Our target is a dinitrogenase iron-molybdenum cofactor biosynthesis protein from Bacillota.

Target sequence: MKIAIPVNENKPGTDICASFGRAPYYMLHDTESKQTEYLANAAAQSQGGAGLRAAQFIIDSGAEAVLTVRCGQNAANVLNAAGVKIYQTTFDKADENLAAFQEGKLNLLTDIHPGFHKHS

Starting nanobody, numbered sequentially: QVQLQESGGGLVQPGGSLRLSCAASGDISNLKAVGWYRQAPGHQRELVAVKYRGREPFYTESVKGRFTISRDNARKMVYLQMNSLKPEDTAVYYCNARLEIPGAPPYSSQDYWGQGTQVTVSS

Structure prediction before any mutation:
């Protein structure tokens, strides 16, 4: 199973990034091979659509789950339509959230309104 | 500005116990979390336990039920009680402290690490 996490740095021990679409990197972890890679987010500096571009990037990477602080409604719709589940982070470090996820301790992200409000 | 010093490592037989200590110095008024990590030769550093302010400790599955993280705030100490030790627990153990950065965005913190203490579980 491949898991994607928005992160601030491309190294072990990194903090998660609170910005889903503008994170400088995504940590991609494969639970079967136990390999981790860090993918630079080319859209982090884009003028718009960063969340949608990030969602597509995550889908193309083969991730089946995303662990994030927040996710905008449009990005969440795209991820859900592709069968990518979105989980709420509860710790500062990517490694901590990953460990919690693998133990079934993270909940699905259900509140996409207050900190990531996209207009309709 | 914060310094961490681990102690209490050593050689122990399988089934034995050790208590690791981590002494913090400096200003820890903004302390957000404390934790223990470990690194075996040829492996990446991995989480053992973490304790966030106001929350219950979280333990990685391989140590749950055997290890206990605790704090003594008055003495600025963090402990890891390690029971029922196994050969696979052999590693260098690192203490971690995280302080909030005032006014910074969420999940922005200042990390401090100790130099590590060796734990060897072998007959």
């Amino acid at each position: 199973m491949k898991i994607a996490i928005p992160v601030n740095e491309n190294k072990p021990g990194t903090d998660i990034c609170a910005s889903f679409g503008r994170a400088p990197y995504y940590m991609l972890h494969d639970t079967e091979s136990k390999q981790t890679e860090y993918l630079a987010n080319a859209a982090a500096q884009s003028q718009g659509g960063a969340g949608l571009r990030a969602a597509q990037f995550i889908i193309d990477s083969g991730a089946e789950a995303v662990l994030t602080v927040r996710c905008g409604q449009n990005a969440a719709n795209v991820l859900n339509a592709a069968g990518v589940k979105i989980y709420q982070t509860t710790f500062d470090k990517a490694d901590e959230n990953l460990a919690a996820f693998q133990e079934g301790k993270l909940n699905l992200l259900t509140d996409i309104h207050p900190g990531f409000h996209k207009h309709s | 500005q914060v310094q961490l010093q681990e102690s209490g490592g050593g050689l122990v037989q399988p089934g034995g116990s050790l208590r690791l200590s981590c002494a913090a110095s400096g200003d820890i008024s903004n302390l957000k979390a404390v934790g223990w990590y470990r690194q075996a030769p040829g492996h990446q550093r991995e989480l053992v336990a973490v304790k966030y302010r106001g929350r219950e400790p979280f333990y990685t599955e391989s140590v749950k039920g055997r290890f206990t993280i605790s704090r003594d705030n008055a003495r600025k100490m963090v402990y890891l009680q390690m029971n029922s030790l196994k050969p696979e627990d052999t590693a260098v153990y690192y203490c971690n402290a995280r302080l909030e950065i005032p006014g910074a965005p969420p999940y922005s913190s200042q990390d401090y690490w100790g130099q590590g203490t060796q734990v060897t579980v072998s007959s």

Every structure and binding outcome here is a computed prediction, not a measurement.

## Candidate 1

We edit the nanobody's phenylalanine 58 to methionine, tyrosine 107 to arginine and aspartate 111 to asparagine. With these in place, predicted binding falls sharply. No reliable complex emerges, so we have only the old contacts to consult. Both rings lay against partly hydrophobic target patches, and Asp111 formed a salt bridge with target Lys93.

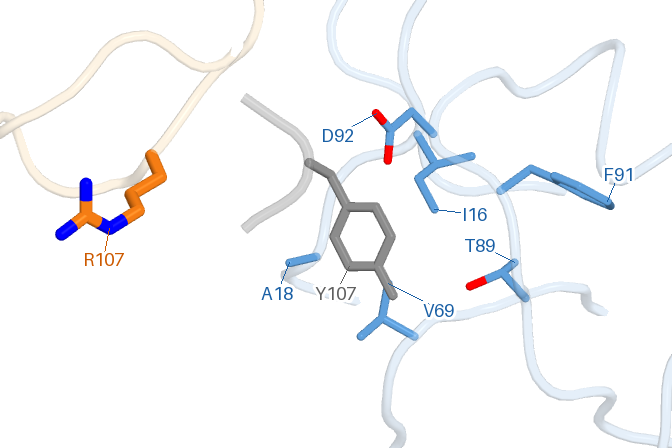
Tyrosine 107 to arginine, overlaid on the parent pose near target Ile16, Val69 and Asp92, with the old side chain gray, the new orange and target residues blue. Here and below, any dashes link polar atoms that lie close in one sampled model; the text counts only contacts that most of the models share.

## Candidate 2

Next, phenylalanine 58 to tyrosine and arginine 98 to tyrosine. Modelled with the target, this variant is seemingly a much weaker binder, and its placement is uncertain. Arg98, in CDR3, paired with target Glu96, a salt bridge that neutral tyrosine cannot make.

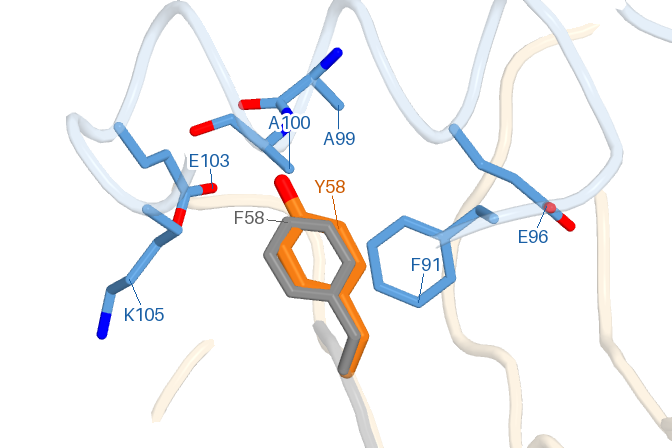
Phenylalanine 58 to tyrosine, overlaid on the parent pose beside target Phe91, Ala100 and Glu103.

## Candidate 3

Take arginine 55 to isoleucine and tyrosine 107 to tryptophan. Basically, these push predicted binding downward. In CDR2, Arg55 hydrogen-bonded to the target's Thr90 backbone and leaned on Phe91, whereas isoleucine only grazes Thr90. Trp107 trades target Ile16, Val69 and Asp92 for Ala18 alone. Either loss could matter.

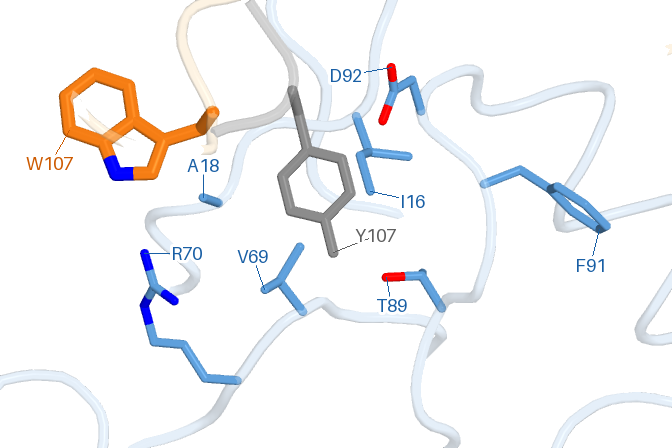
Tyrosine 107 to tryptophan, near target Ile16, Ala18 and Val69.

## Candidate 4

Now tyrosine 59 to tryptophan, arginine 98 to serine and tyrosine 107 to arginine. Engagement with the target likely fades badly, and the model finds no convincing arrangement. Tyr59 only brushed target Glu103. Losing Arg98's bridge to target Glu96 is again a suspect, though nothing isolates it.

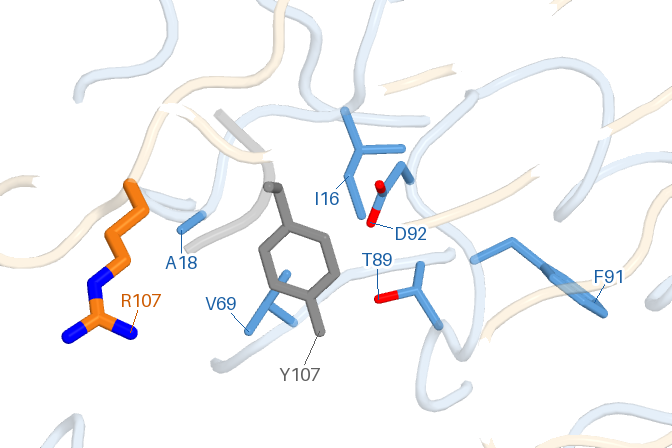
Tyrosine 107 to arginine, overlaid on the parent pose by target Ile16, Val69 and Asp92.

## Candidate 5

We change valine 50 to aspartate, phenylalanine 58 to serine and tyrosine 107 to asparagine. This variant is predicted to bind far worse, without a dependable pose. Val50 sat against target Glu96, which would probably repel an aspartate, and both rings give way to small polar groups.

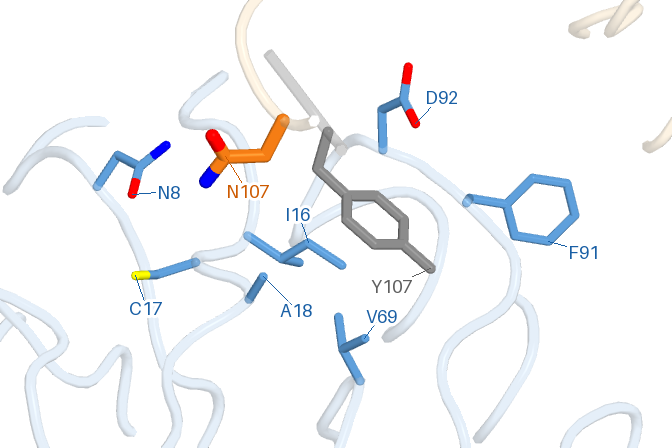
Tyrosine 107 to asparagine, overlaid on the parent pose near target Ile16, Ala18 and Val69.

## Candidate 6

With arginine 55 to phenylalanine and phenylalanine 58 to tyrosine, the variant behaves as a severely compromised binder in the model. Its docking is unresolved. Phe55 cannot supply arginine's hydrogen bond to target Thr90, and Tyr58 adds a hydroxyl to a largely nonpolar contact, but we cannot separate their effects.

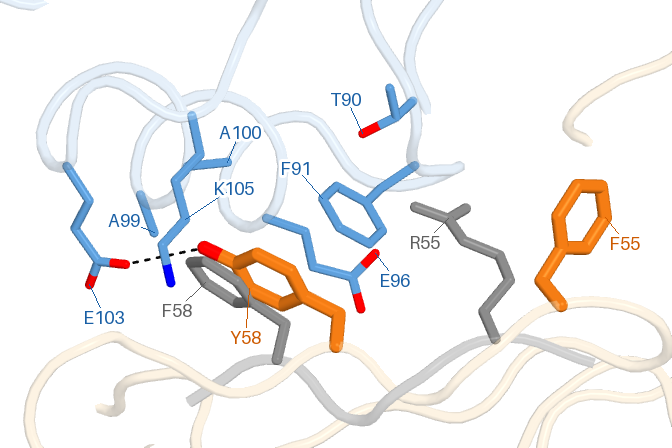
Arginine 55 to phenylalanine and phenylalanine 58 to tyrosine, with target Thr90, Phe91 and Glu103.

## Candidate 7

Here we have phenylalanine 58 to tyrosine, tyrosine 107 to phenylalanine and aspartate 111 to glutamate. Predicted binding falls. Phe107 keeps the old contacts and adds target Ala18, while Glu111 still pairs with target Lys93. Tyr58 hydrogen-bonds to target Glu103 but leaves Ala99, perhaps a poor trade.

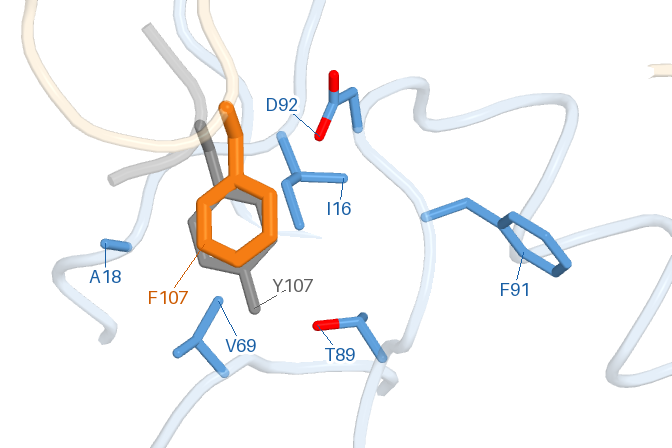
Tyrosine 107 to phenylalanine, beside target Ile16, Ala18, Val69 and Asp92.

## Candidate 8

Consider phenylalanine 58 to isoleucine, tyrosine 59 to histidine and tyrosine 107 to lysine. In the modelled complex, this is seemingly a stronger binder, and it becomes the parent sequence.

Ile58 keeps target Phe91, Ala99 and Ala100, and exchanges Glu103 for Lys105. The nanobody gains backbone hydrogen bonds from His59 to target Glu103 and from Pro57 to target Lys105, while its Glu61 loses one to Glu103. Perhaps the smaller isoleucine lets CDR2 settle against the target's helix, though the edits share the credit. Lys107 makes no lasting contact, so that ring is dispensable here.

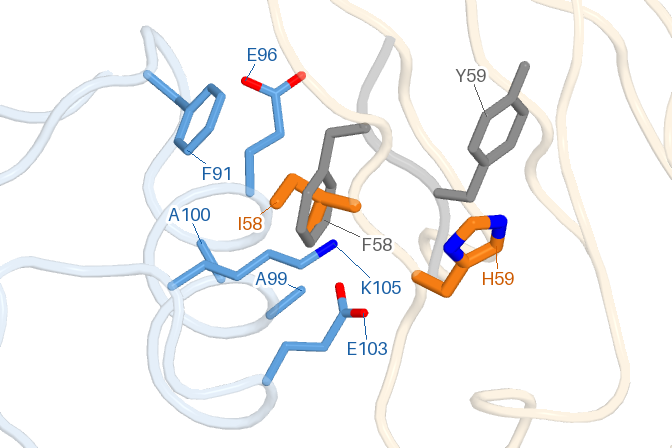
Phenylalanine 58 to isoleucine and tyrosine 59 to histidine, by target Phe91, Ala99, Ala100 and Glu103.

## Candidate 9

From this parent, we edit tyrosine 52 to proline, isoleucine 58 to alanine and arginine 98 to aspartate. These push predicted binding steeply downward, leaving no trustworthy pose. Tyr52 hydrogen-bonded to target Glu96 and the Asp92 backbone, and Arg98 bridged both acids. Proline lacks the hydroxyl, aspartate reverses the charge, and alanine offers less hydrophobic surface.

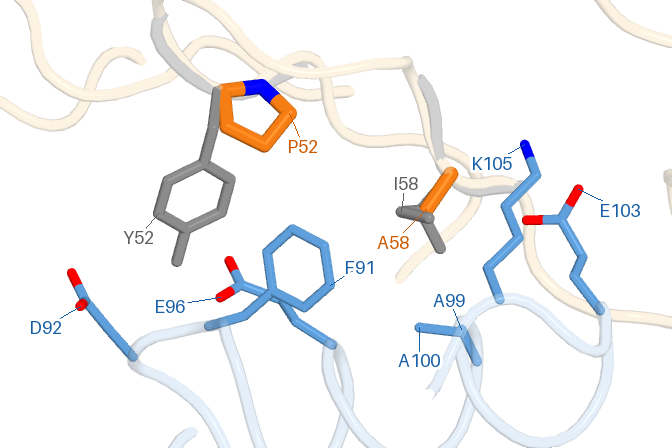
Tyrosine 52 to proline and isoleucine 58 to alanine, overlaid on the parent pose near target Phe91, Asp92 and Glu96.

## Candidate 10

Next come valine 34 to tyrosine, arginine 55 to phenylalanine and isoleucine 58 to tyrosine. Engagement likely weakens greatly. Position 34 stays off the target, and Phe55 loses arginine's hold on target Thr90. Tyr58 hydrogen-bonds to the target's Ala99 backbone but leaves Phe91. The backbone bonds from nanobody Pro57 and His59 disappear, suggesting that the ring displaces CDR2.

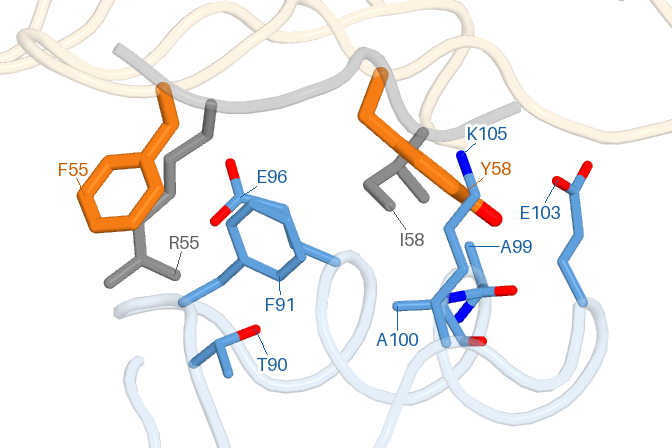
Isoleucine 58 to tyrosine and arginine 55 to phenylalanine, with target Thr90, Phe91, Ala99 and Ala100.

## Candidate 11

Take lysine 32 to asparagine and isoleucine 58 to tryptophan. The variant is expected to bind much worse, and the model cannot place it securely. Asparagine removes the charge behind CDR1's salt bridge to target Asp92, and tryptophan may be too bulky for isoleucine's site.

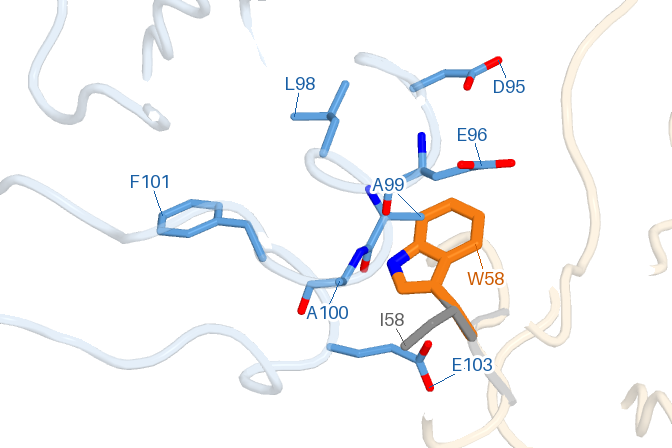
Isoleucine 58 to tryptophan, overlaid on the parent pose beside target Glu96, Ala99 and Ala100.

## Candidate 12

With tyrosine 52 to valine and proline 57 to aspartate, the variant behaves as a poorer binder in the prediction. Asp57 retains the backbone bond to target Lys105, which also gains a salt bridge from nanobody Glu56. Val52, however, touches only target Phe91. Losing tyrosine's bonds to target Asp92 and Glu96 probably outweighs that gain.

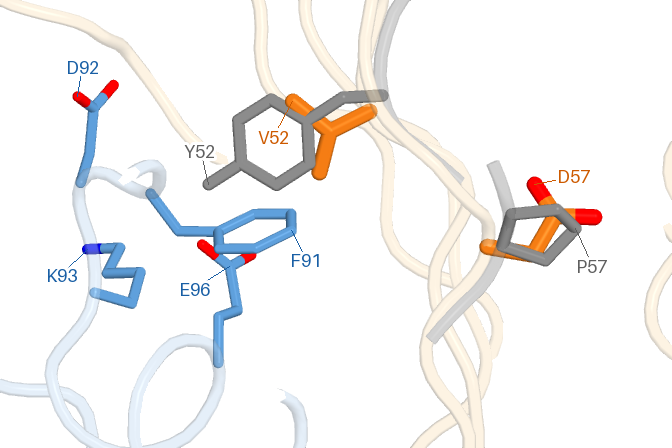
Tyrosine 52 to valine and proline 57 to aspartate, with target Phe91, Asp92 and Glu96.

## Candidate 13

Now valine 50 to alanine and tyrosine 52 to aspartate. Computed binding drops heavily. Ala50 still meets target Glu96, but Asp52 keeps only target Phe91 and brings negative charge toward two acids, a likely mismatch. Nanobody Arg98 also abandons target Glu96 and picks up Asp15.

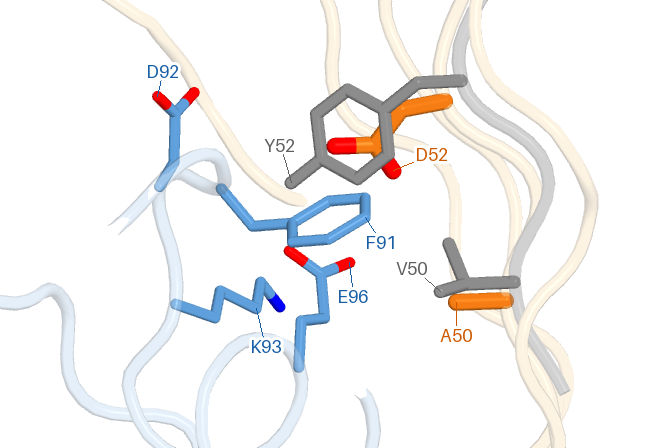
Valine 50 to alanine and tyrosine 52 to aspartate, near target Phe91, Asp92 and Glu96.

## Candidate 14

We try arginine 55 to phenylalanine and serine 109 to asparagine. As modelled, this is seemingly a better binder, and it becomes the parent sequence.

Phe55 gives up hydrogen bonds to target Thr90 but rests against both Thr90 and Phe91. In CDR3, Asn109 hydrogen-bonds to target Asp92, where serine made no stable contact. Either edit may carry the gain. Phe55's earlier appearances both came with Tyr58, so its value may depend on its neighbours.

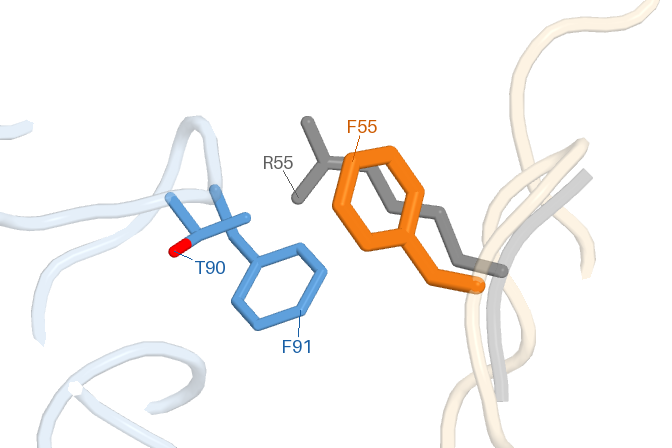
Arginine 55 to phenylalanine, beside target Thr90 and Phe91.

## Candidate 15

Next, isoleucine 58 to phenylalanine, histidine 59 to tyrosine and lysine 107 to tyrosine, the starting residues. These push predicted binding far downward. Tyr107 regains its hydrophobic patch, but position 59 loses its backbone bond to target Glu103, and Phe55 slips off target Thr90. This supports candidate 8's edits as a group.

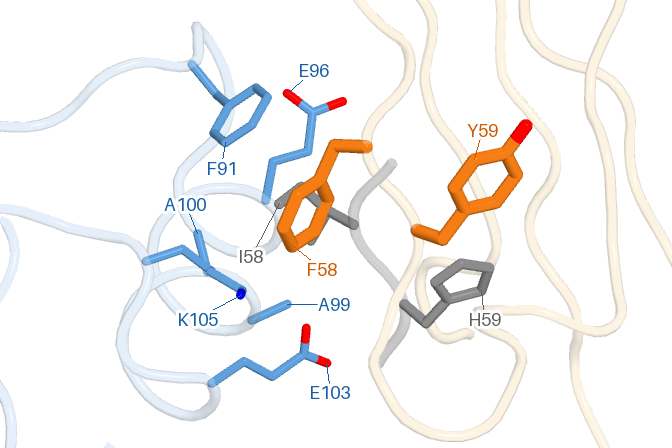
Isoleucine 58 to phenylalanine and histidine 59 to tyrosine, by target Phe91, Ala99 and Glu103.

## Candidate 16

Here we edit lysine 32, isoleucine 58 and histidine 59, each to tyrosine. Engagement likely fades drastically, and no credible complex appears. Tyr32 cannot form a salt bridge with target Asp92, and the larger rings may crowd the helix carrying target Ala99 and Glu103.

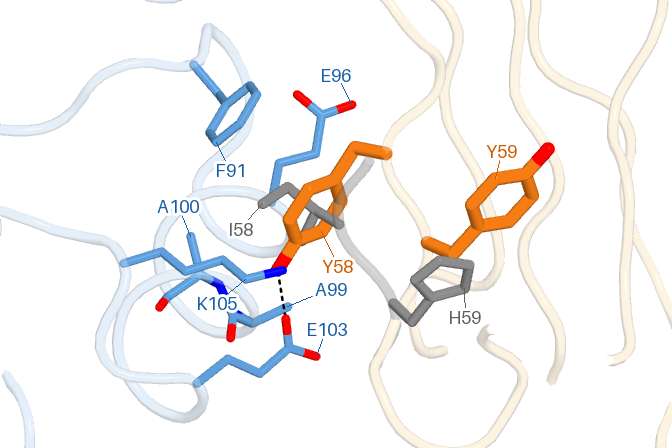
Isoleucine 58 to tyrosine and histidine 59 to tyrosine, near target Ala99, Ala100 and Glu103.

## Candidate 17

Consider lysine 32 to arginine, valine 50 to alanine and asparagine 109 to aspartate. This variant is predicted to bind far worse. Arg32 preserves the bridge to target Asp92, but Asp109 loses its hydrogen bond there, plausibly through repulsion. As in candidate 13, Ala50 coincides with Arg98 leaving target Glu96 and Ile58 leaving target Ala99, hinting that valine supports this arrangement.

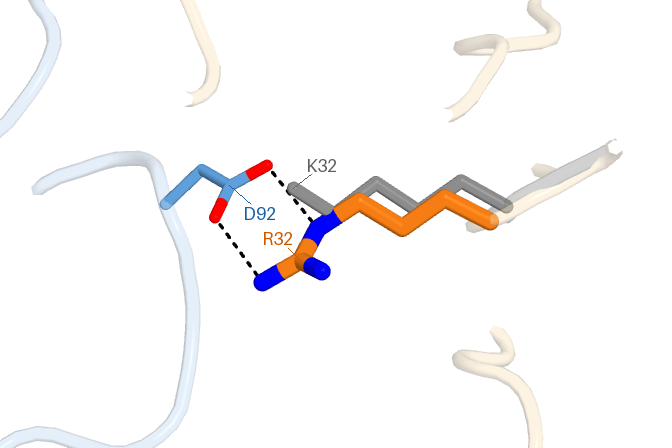
Lysine 32 to arginine, beside target Asp92.

## What this target wants

The best design is candidate 14, carrying Phe55, Ile58, His59, Lys107 and Asn109. It is predicted to bind far better than the start, with a confidently modelled interface.

Final sequence: QVQLQESGGGLVQPGGSLRLSCAASGDISNLKAVGWYRQAPGHQRELVAVKYRGFEPIHTESVKGRFTISRDNARKMVYLQMNSLKPEDTAVYYCNARLEIPGAPPKSNQDYWGQGTQVTVSS

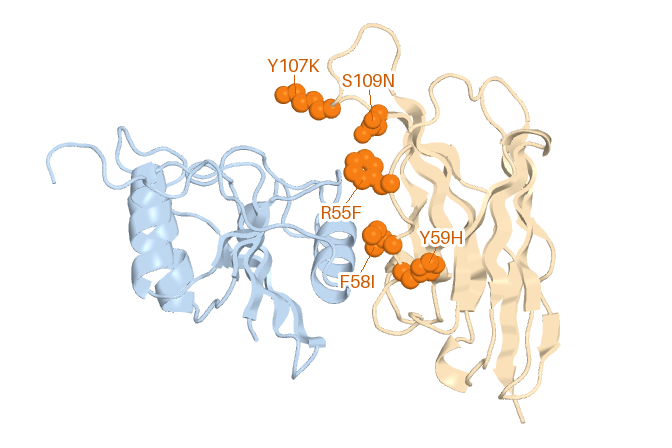
The whole final complex, with the target pale blue, the nanobody pale orange and side chains that differ from the start as orange spheres.

The predictions favor positive charges and hydrogen-bond donors facing target Asp92 and Glu96, supplied by the nanobody's Lys32, Arg98, Tyr52 and Asn109, with Val50 alongside. Around target Phe91 they favor hydrophobic side chains: a compact isoleucine at 58, reaching target Ala99 and Ala100, and phenylalanine at 55 in that setting. Nanobody Pro57 and His59 add backbone bonds to target Lys105 and Glu103, while position 107 need not touch the target.

They disfavor acids at nanobody positions 50, 52, 98 and 109, losing the charge at 32 or 98, shrinking Val50 or Tyr52, and rings or very small residues at 58. Since every candidate combines edits, each of these preferences remains an inference.